Interviewer: The starting design is an 87-residue minibinder against a DUF1540 domain-containing protein from Oscillospiraceae.

The target sequence is: MSDLNCSVENCANNKRGFCCRPDIMVNGSDSESACQTFCANFIDRADGGASDAVDSSSPNRALDVHCKAENCVYNQSRACTADSVEINCTDVNGGQVKTECSTFRNKA

The starting binder is: MSEAEREKELSKLVKAFLKKHAKVMDSFAKEMKKKGISPEKLEAFISLMAQKFNNALAKLGLSEKDIDLGMKLFIKDIKKEMERRMQ

Predicted starting complex, target first:
Amino acid sequence: MSDLNCSVENCANNKRGFCCRPDIMVNGSDSESACQTFCANFIDRADGGASDAVDSSSPNRALDVHCKAENCVYNQSRACTADSVEINCTDVNGGQVKTECSTFRNKA
Amino acid sequence: MSEAEREKELSKLVKAFLKKHAKVMDSFAKEMKKKGISPEKLEAFISLMAQKFNNALAKLGLSEKDIDLGMKLFIKDIKKEMERRMQ
């Protein structure tokens, strides 16, 4: 279980800077850099999949982070062992949002 | 269904996705050729497409093992497609 800092406010699972999910999966098998990873649970609000779950209680700041990026120093058997995980995003190809795990650190 | 049959079906999904997004790949490659190839921007673009394909597979309700195989095939094929377009 890791603290999650997720800046991806365009994600349908993000409420006030917190993830509403009990877990996430970071994908990017064979990744050698953070840029090659992504959050598998990202849902772009703009793609019409947004669910506005009204929830006045805070989502859990800590959640289970599963990870397929086995080159990461924090990956143990597809589970993240980092105390804190940062998920950030960038604008790629004219406004399309690409997520990444900025905590990723290549074992090499 | 055997692993070989599963791989063949997943390969069909990869090819269909790449065909559907051919214009986006063409446009990105054209811009990269104009501005000079940036490995970082290419990695980000491939990862963006991978994010989209993974979402498509998840909507089909595939097992994590099937998603892993599909993503492996996808990364192999999209790298080849981008190399071809950047020549």
């Amino acid at each position: 279980m890791s603290d999650l800092n997720c800046s991806v406010e365009n994600c349908a699972n993000n409420k006030r800077g917190f993830c509403c999910r009990p877990d996430i999966m970071v994908n990017g098998s064979d990744s050698e850099s953070a840029c090659q990873t992504f959050c598998a649970n990202f849902i772009d609000r703009a793609d019409g999949g947004a669910s506005d779950a009204v929830d006045s209680s805070s989502p859990n700041r800590a959640l289970d982070v599963h990870c397929k990026a086995e080159n990461c120093v924090y990956n143990q058997s597809r589970a993240c062992t980092a105390d804190s995980v940062e998920i950030n995003c960038t604008d790629v190809n004219g406004g399309q949002v690409k997520t990444e795990c900025s905590t990723f650190r290549n074992k090499a | 269904m055997s692993e070989a049959e599963r791989e063949k079906e997943l390969s069909k999904l990869v090819k269909a996705f790449l065909k559907k997004h051919a214009k986006v790949m063409d446009s990105f490659a054209k811009e990269m050729k104009k501005k000079g190839i940036s490995p970082e921007k290419l990695e980000a673009f491939i990862s963006l497409m991978a994010q989209k394909f993974n979402n498509a597979l998840a909507k089909l309700g595939l097992s994590e093992k099937d998603i892993d195989l599909g993503m492996k095939l996808f990364i192999k094929d999209i790298k080849k497609e981008m190399e071809r377009r950047m020549q």

How does it sit on the target?

Designer: Mostly through its second helix. There, Ser47 hydrogen-bonds to the target's Lys98 and the backbone of its Cys35 and Thr37, while Gln51 bonds to target Val97 and Thr99. Binder Leu48 rests against target Val92, Gln96 and Lys98, and binder Ala50, Gln51 and Asn54 gather around target Phe38. On the third helix, Glu64 and Asp68 meet a positive patch formed by target Lys68 and Arg78. All the structures and binding effects we discuss are computed, and would need confirming by experiment.

Interviewer: Binder Glu43, on the second helix, hydrogen-bonds to target Ser33 and lies against target Gln36. Does the binder bind better with Glu43Ser?

Designer: No, predicted binding is about the same. Serine only brushes target Cys35 and Gln36, which suggests the glutamate's hydrogen bond contributes little. The starting design remains the best design so far.

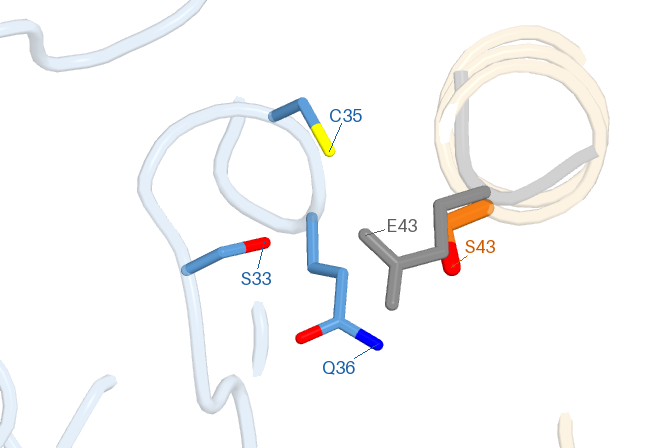
Glu43Ser near target Ser33, Cys35 and Gln36, with the old side chain gray, the new one orange and target residues blue. These views use one predicted model apiece and draw its polar contacts as dashes; a bond that most other predictions lack is treated as absent in the text.

Interviewer: Binder Glu64 forms a salt bridge with target Lys68, and binder Asp68 with target Lys68 and Arg78. What do Glu64Leu and Asp68Tyr together do to the strength of the complex?

Designer: They weaken it greatly in the prediction. Tyrosine lies against target Lys68 and leucine hardly reaches it. Losing the charge pairing probably outweighs the new contacts elsewhere, from binder Asn54 to target Ala40 and binder Met71 to target Phe38.

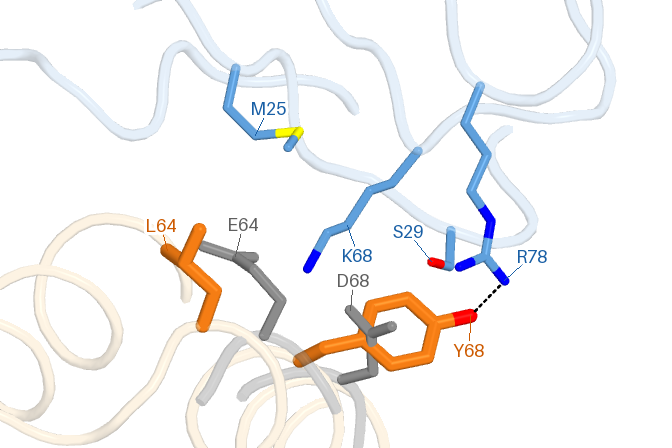
Glu64Leu and Asp68Tyr, with target Lys68 and Arg78.

Interviewer: On the second helix, Ala44 grazes target Cys35, Val92 and Lys98, while Leu48 sits against target Val92, Gln96 and Lys98. Up, down or flat: binding after Ala44Met and Leu48Glu?

Designer: Down, as predicted for the pair. Methionine settles against target Cys35, Thr90 and Val92, but position 48 loses its contact with that valine. Putting a charge on a partly nonpolar surface may be the cost, though neither replacement is isolated.

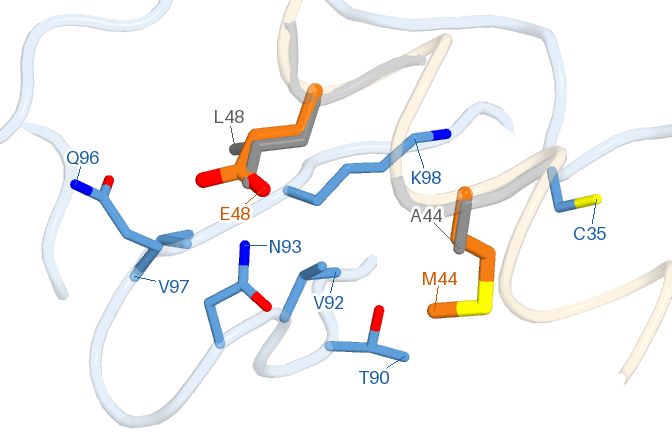
Ala44Met and Leu48Glu, with target Cys35, Thr90, Val92, Gln96 and Lys98.

Interviewer: Binder Asn54 hydrogen-bonds to target Asn27 and touches target Phe38, which Met71 on the third helix just reaches. If Asn54Tyr and Met71Glu were the only differences, would binding remain the same?

Designer: Yes, it is expected to stay about level. Tyrosine contacts target Phe38 and Ala40, while Glu71 takes over the bond to target Asn27 and pairs with target Lys68. Binder Glu64 loses its own bridge to that lysine, so this looks like an even exchange.

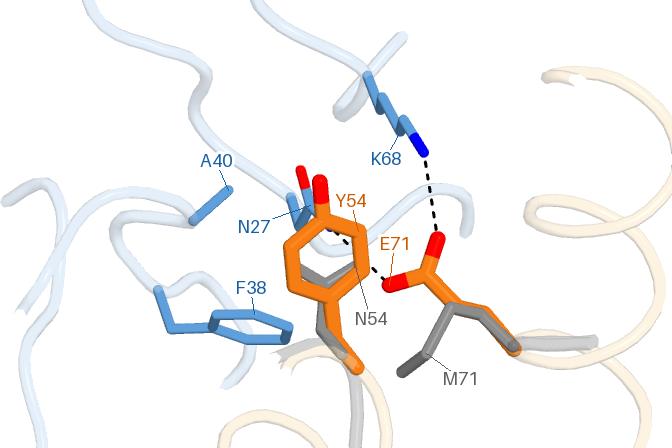
Asn54Tyr and Met71Glu, with target Asn27, Phe38, Ala40 and Lys68.

Interviewer: Lys52, on the binder's second helix, hydrogen-bonds to target Gln96. Would Lys52Leu be a gain or a loss for binding?

Designer: Neither, by the prediction. Leucine cannot make that bond and only skims the glutamine. A hydrogen bond can be worth little when water serves both partners equally well, which may apply here.

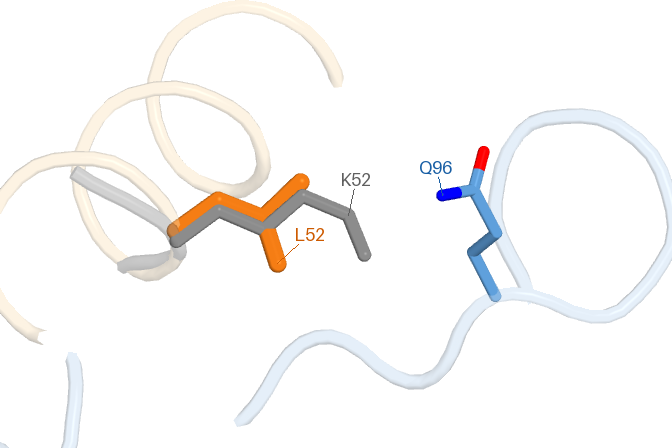
Lys52Leu beside target Gln96.

Interviewer: The next candidate has Glu43Val and Ser47Arg. The glutamate contacts target Ser33 and Gln36, and the serine bonds to target Cys35, Thr37 and Lys98. Does this make a weaker binder?

Designer: Not weaker, just about equivalent as modelled. Valine keeps contact with target Gln36. Arginine bonds to that residue's backbone and forms a salt bridge with target Asp30, plausibly compensating for the serine's lost bonds.

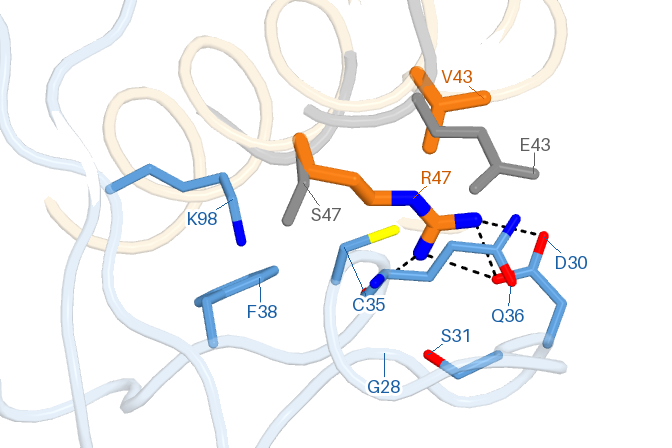
Glu43Val and Ser47Arg, with target Asp30, Cys35, Gln36 and Lys98.

Interviewer: Binder Ala44 has only glancing contact with target Cys35, Val92 and Lys98. Does the binder bind better with Ala44Thr?

Designer: Yes, it is predicted to bind better, and this becomes the best design so far. Threonine lightly touches the same residues plus target Thr90, and binder Ser47 gains a hydrogen bond to the backbone of target Gln36. The slightly larger side chain may help seat the helix, since its own contacts explain little.

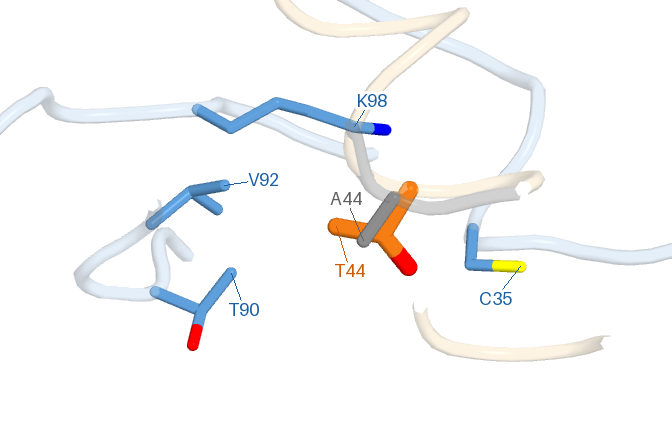
Ala44Thr among target Cys35, Thr90, Val92 and Lys98.

Interviewer: Thr44 carries forward, then. Phe28 on the first helix grazes target Asn93, and Lys59 on the second forms a salt bridge with target Asp52. What do Phe28Pro and Lys59Ala do to the strength of the complex?

Designer: Nothing notable in the prediction. Proline still brushes target Asn93, and alanine has no lasting contact, so that salt bridge appears dispensable.

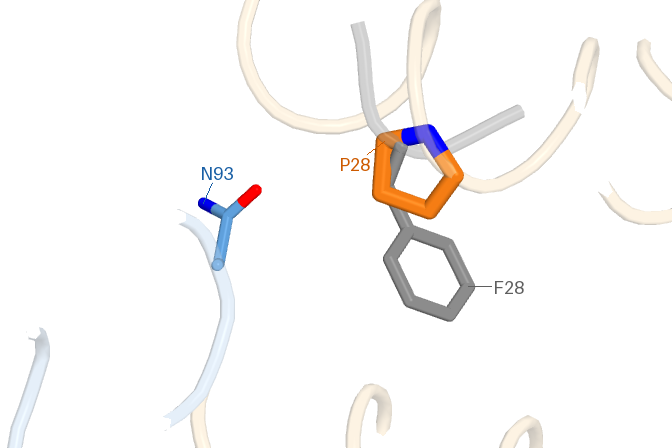
Phe28Pro beside target Asn93.

Interviewer: Binder Glu43 now hydrogen-bonds to target Gln36, and binder Asp68 still pairs with target Lys68 and Arg78. Is binding up, down or flat after Glu43Met and Asp68Tyr?

Designer: Computed binding goes down. Methionine lies against target Cys35 and Gln36, while tyrosine scarcely meets the positive patch. Since position 43 tolerates other replacements, the missing negative charge at 68 is the likelier cause.

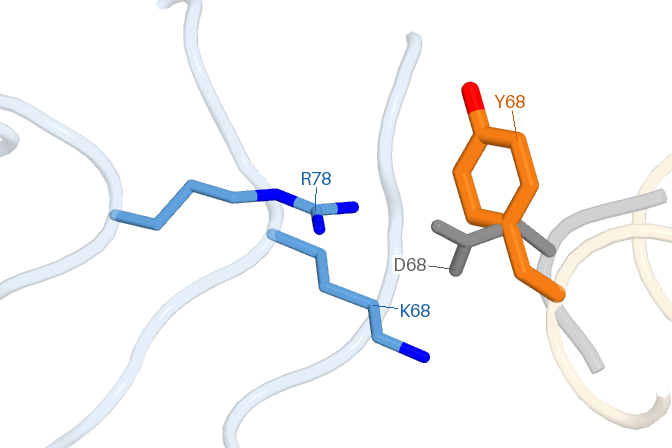
Asp68Tyr with target Lys68 and Arg78.

Interviewer: Binder Ser47 bonds to the target backbone from Cys35 to Thr37. Binder Gln51 bonds to the backbone of target Val97 and Thr99, and to that threonine's side chain. With Ser47Gln and Gln51Phe as the only differences from the best design so far, would binding remain the same?

Designer: No, it is predicted to fall sharply. Gln47 rests against target Gln36 and Lys98, and Phe51 against target Phe38, Ala40 and Phe42, but neither makes hydrogen bonds to the target. The added nonpolar contact apparently cannot replace that network, though this candidate cannot tell us which position matters more.

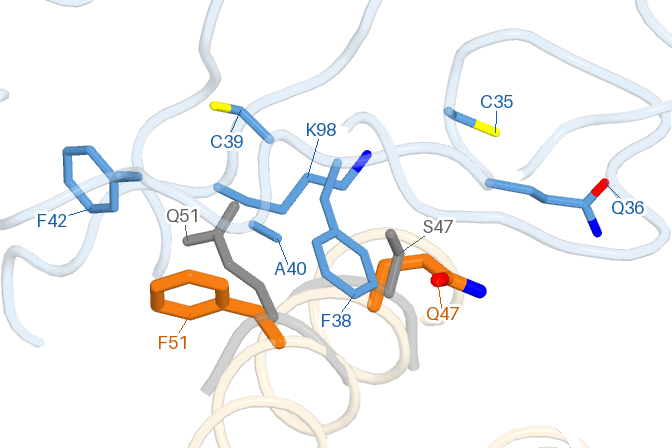
Ser47Gln and Gln51Phe, with target Gln36, Phe38, Ala40, Phe42 and Lys98.

Interviewer: Take binder Ser47 alone, with those backbone bonds and its bond to target Lys98. Would Ser47Trp be a gain or a loss?

Designer: Neither one, as computed. Tryptophan gives up the bonds and leans on target Gln36 and Phe38. Binder Met71 replaces Ala50 against that phenylalanine, and binder Glu43 shifts toward target Cys35. The broad ring may repay the lost bonds. This tolerance also points toward position 51 as the previous candidate's main problem.

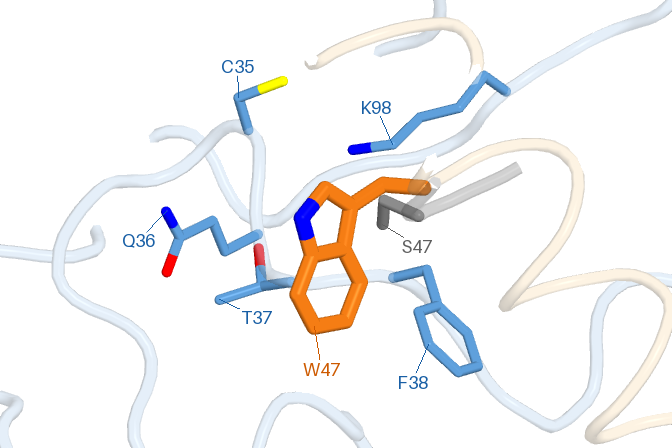
Ser47Trp with target Cys35, Gln36, Thr37, Phe38 and Lys98.

Interviewer: Binder Glu43 bonds to target Gln36, and binder Asp68 bridges target Lys68 and Arg78. I wonder whether Glu43Asn with Asp68Glu makes a weaker binder.

Designer: No, the predictions are about equivalent. Asparagine stays against target Gln36, and glutamate pairs with target Arg78 while losing the lysine. Keeping a negative charge at this patch seems sufficient, even with a different reach.

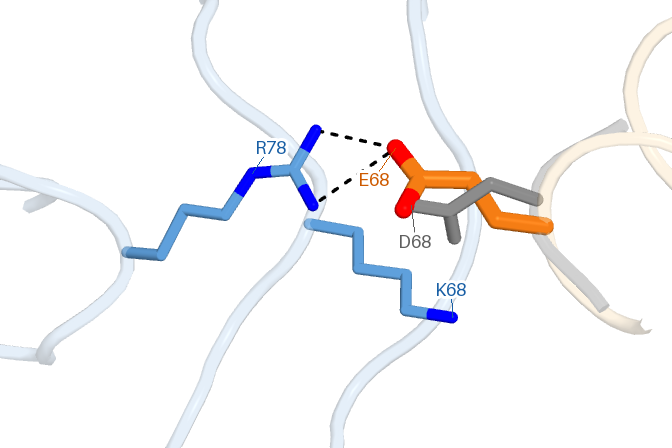
Asp68Glu with target Lys68 and Arg78.

Interviewer: On the second helix, Glu43 contacts target Gln36 and Ala50 touches target Phe38. Does the binder bind better with Glu43Leu and Ala50Gln?

Designer: Yes, predicted binding improves, and both join Thr44 in the best design so far. Leucine lies against target Gln36 without a hydrogen bond, and glutamine against target Phe38. The longer side chain at 50 may cover the ring more fully, but the partners are unchanged, and neither replacement can take the credit alone.

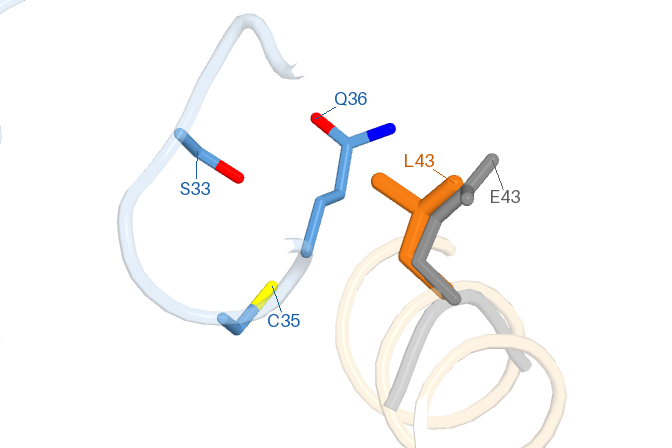
Glu43Leu with target Ser33, Cys35 and Gln36.

Interviewer: In that design, Lys30 on the first helix and Glu83 on the third make no persistent contact with the target. What do Lys30Ala and Glu83Ala do to the strength of the complex?

Designer: Its modelled strength hardly changes. The alanines do not engage the target either, so these charges probably lie too far from the interface to matter.

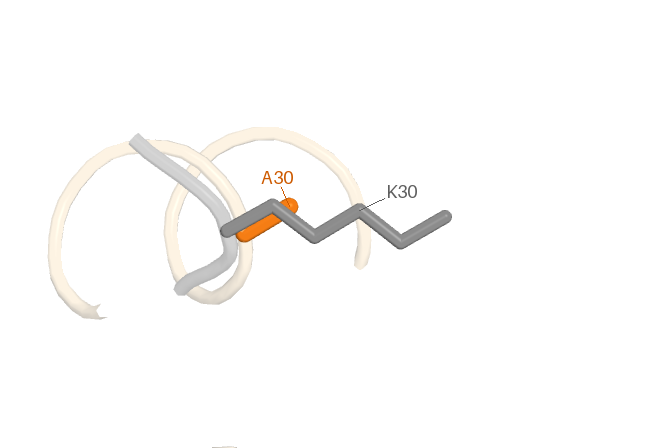
Lys30Ala, with no target residue close enough to draw.

Interviewer: Binder Gln51 lies against target Phe38 while bonding to target Val97 and Thr99. Up, down or flat after Gln51Asn?

Designer: Predicted binding is down. Asparagine keeps the phenylalanine contact but loses the hydrogen bonds, and target Lys98 now rests against binder Thr44 instead of Ser47. Asparagine carries the same amide on a chain one carbon shorter, so reach appears to matter as well as chemistry.

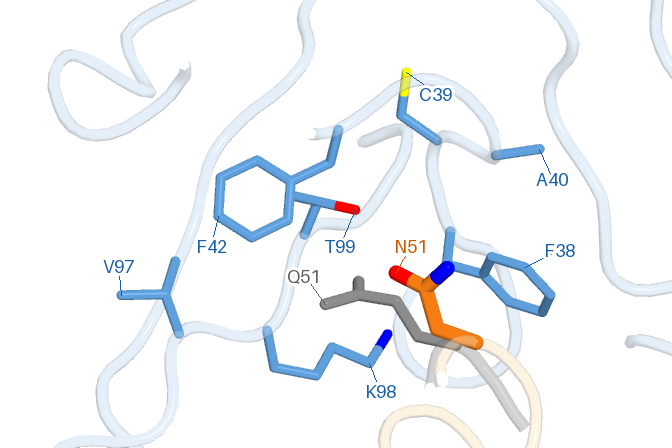
Gln51Asn with target Phe38, Val97, Lys98 and Thr99.

Interviewer: Asn55 on the second helix skims target Ala40 and Phe42, and binder Asp68 pairs with target Lys68 and Arg78. If Asn55Tyr and Asp68Tyr were the only differences, would binding hold steady?

Designer: No, it is expected to decrease. Tyr55 gains a hydrogen bond to target Asp52, but Tyr68 has no stable partner. Every candidate with Asp68Tyr so far fares worse, which implicates the lost charge, although another replacement always accompanies it.

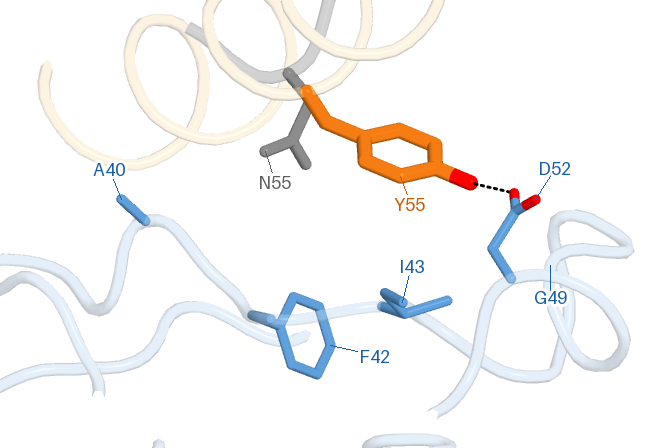
Asn55Tyr with target Ala40, Phe42 and Asp52.

Interviewer: Glu9, on the binder's first helix, has no regular target contact. Would Glu9Pro be a gain or a loss?

Designer: Neither, according to the prediction. Proline also stays clear of the target, which probably explains the result. It tends to disrupt helices, however, so this is no assurance that the fold is equally stable.

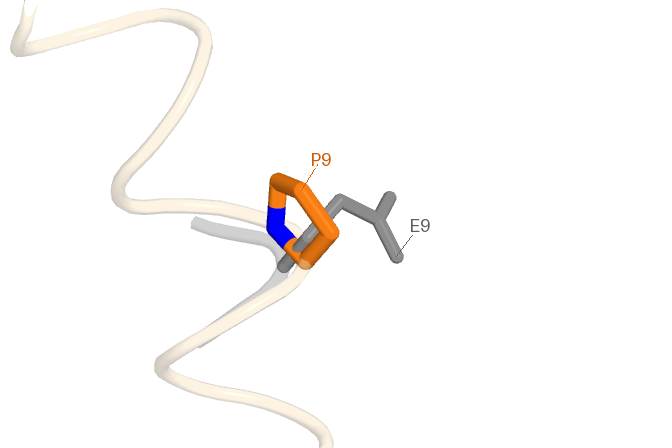
Glu9Pro, with no target residue near enough to show.

Interviewer: Return to binder Gln51, bonded to target Val97 and Thr99 beside target Phe38. Could you tell me whether Gln51Leu makes a weaker binder?

Designer: Yes, a much weaker one in the prediction. Leucine still touches target Phe38, but its side chain cannot hydrogen-bond. Binder Ser47 and Leu48 also lose their close fit against target Lys98, which meets binder Thr44 instead. A nonpolar group here probably leaves the target's backbone groups without a partner.

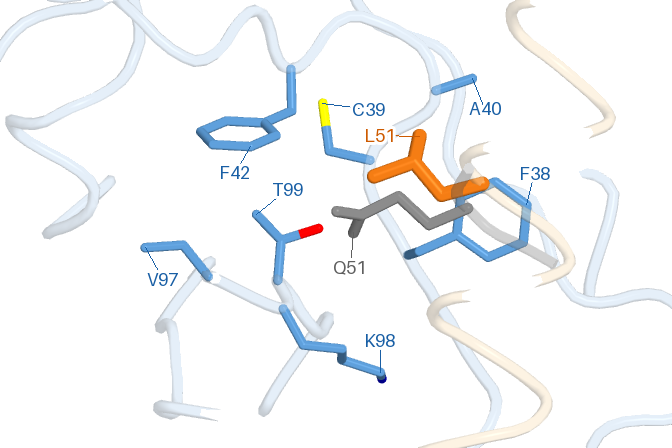
Gln51Leu with target Phe38, Val97, Lys98 and Thr99.

Interviewer: Glu83 on the third helix has no consistent partner on the target. Does the binder bind better with Glu83Ala alone?

Designer: No, computed binding is about the same, as it is when Lys30Ala comes with it. Alanine makes no lasting contact either, consistent with a position outside the interface.

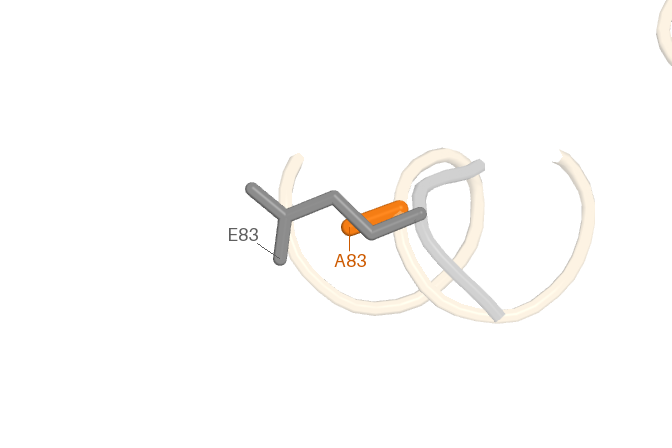
Glu83Ala, with no target residue within drawing distance.

Interviewer: Which design is best overall?

Designer: The one carrying Glu43Leu, Ala44Thr and Ala50Gln. It is predicted to bind better than the starting design, and its interface is modelled with confidence.

Its sequence is: MSEAEREKELSKLVKAFLKKHAKVMDSFAKEMKKKGISPEKLLTFISLMQQKFNNALAKLGLSEKDIDLGMKLFIKDIKKEMERRMQ

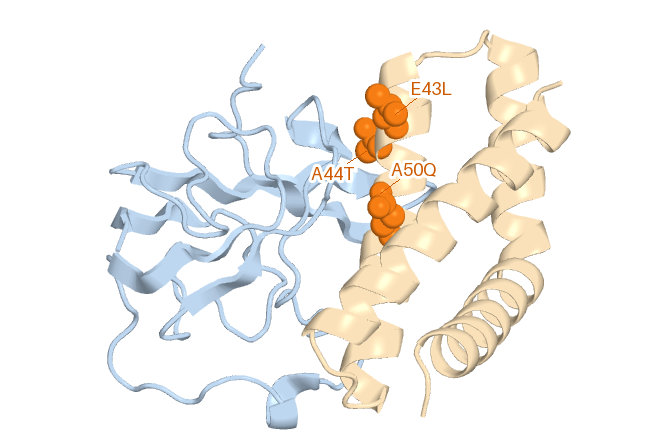
The whole final complex, with the target pale blue, the binder pale orange and side chains that differ from the start as orange spheres.

Interviewer: What does this target want from a binder?

Designer: Most clearly, the predictions favor glutamine at binder position 51, where an amide with enough reach bonds to target Val97 and Thr99. They also favor an acidic side chain at 68, either aspartate or glutamate, facing target Lys68 and Arg78. Leucine at 48 appears to suit the surface around target Val92, though the evidence for both 48 and 68 comes from paired replacements.

Around that core, they favor threonine at 44, and leucine at 43 together with glutamine at 50, beside target Gln36 and Phe38. Position 47 accepts serine's hydrogen bonds or tryptophan's broad contact, and replacements away from the interface change little. What they advise against is shortening Gln51 or making it nonpolar, trading the charge at 68 for tyrosine, and probably putting a charge at 48.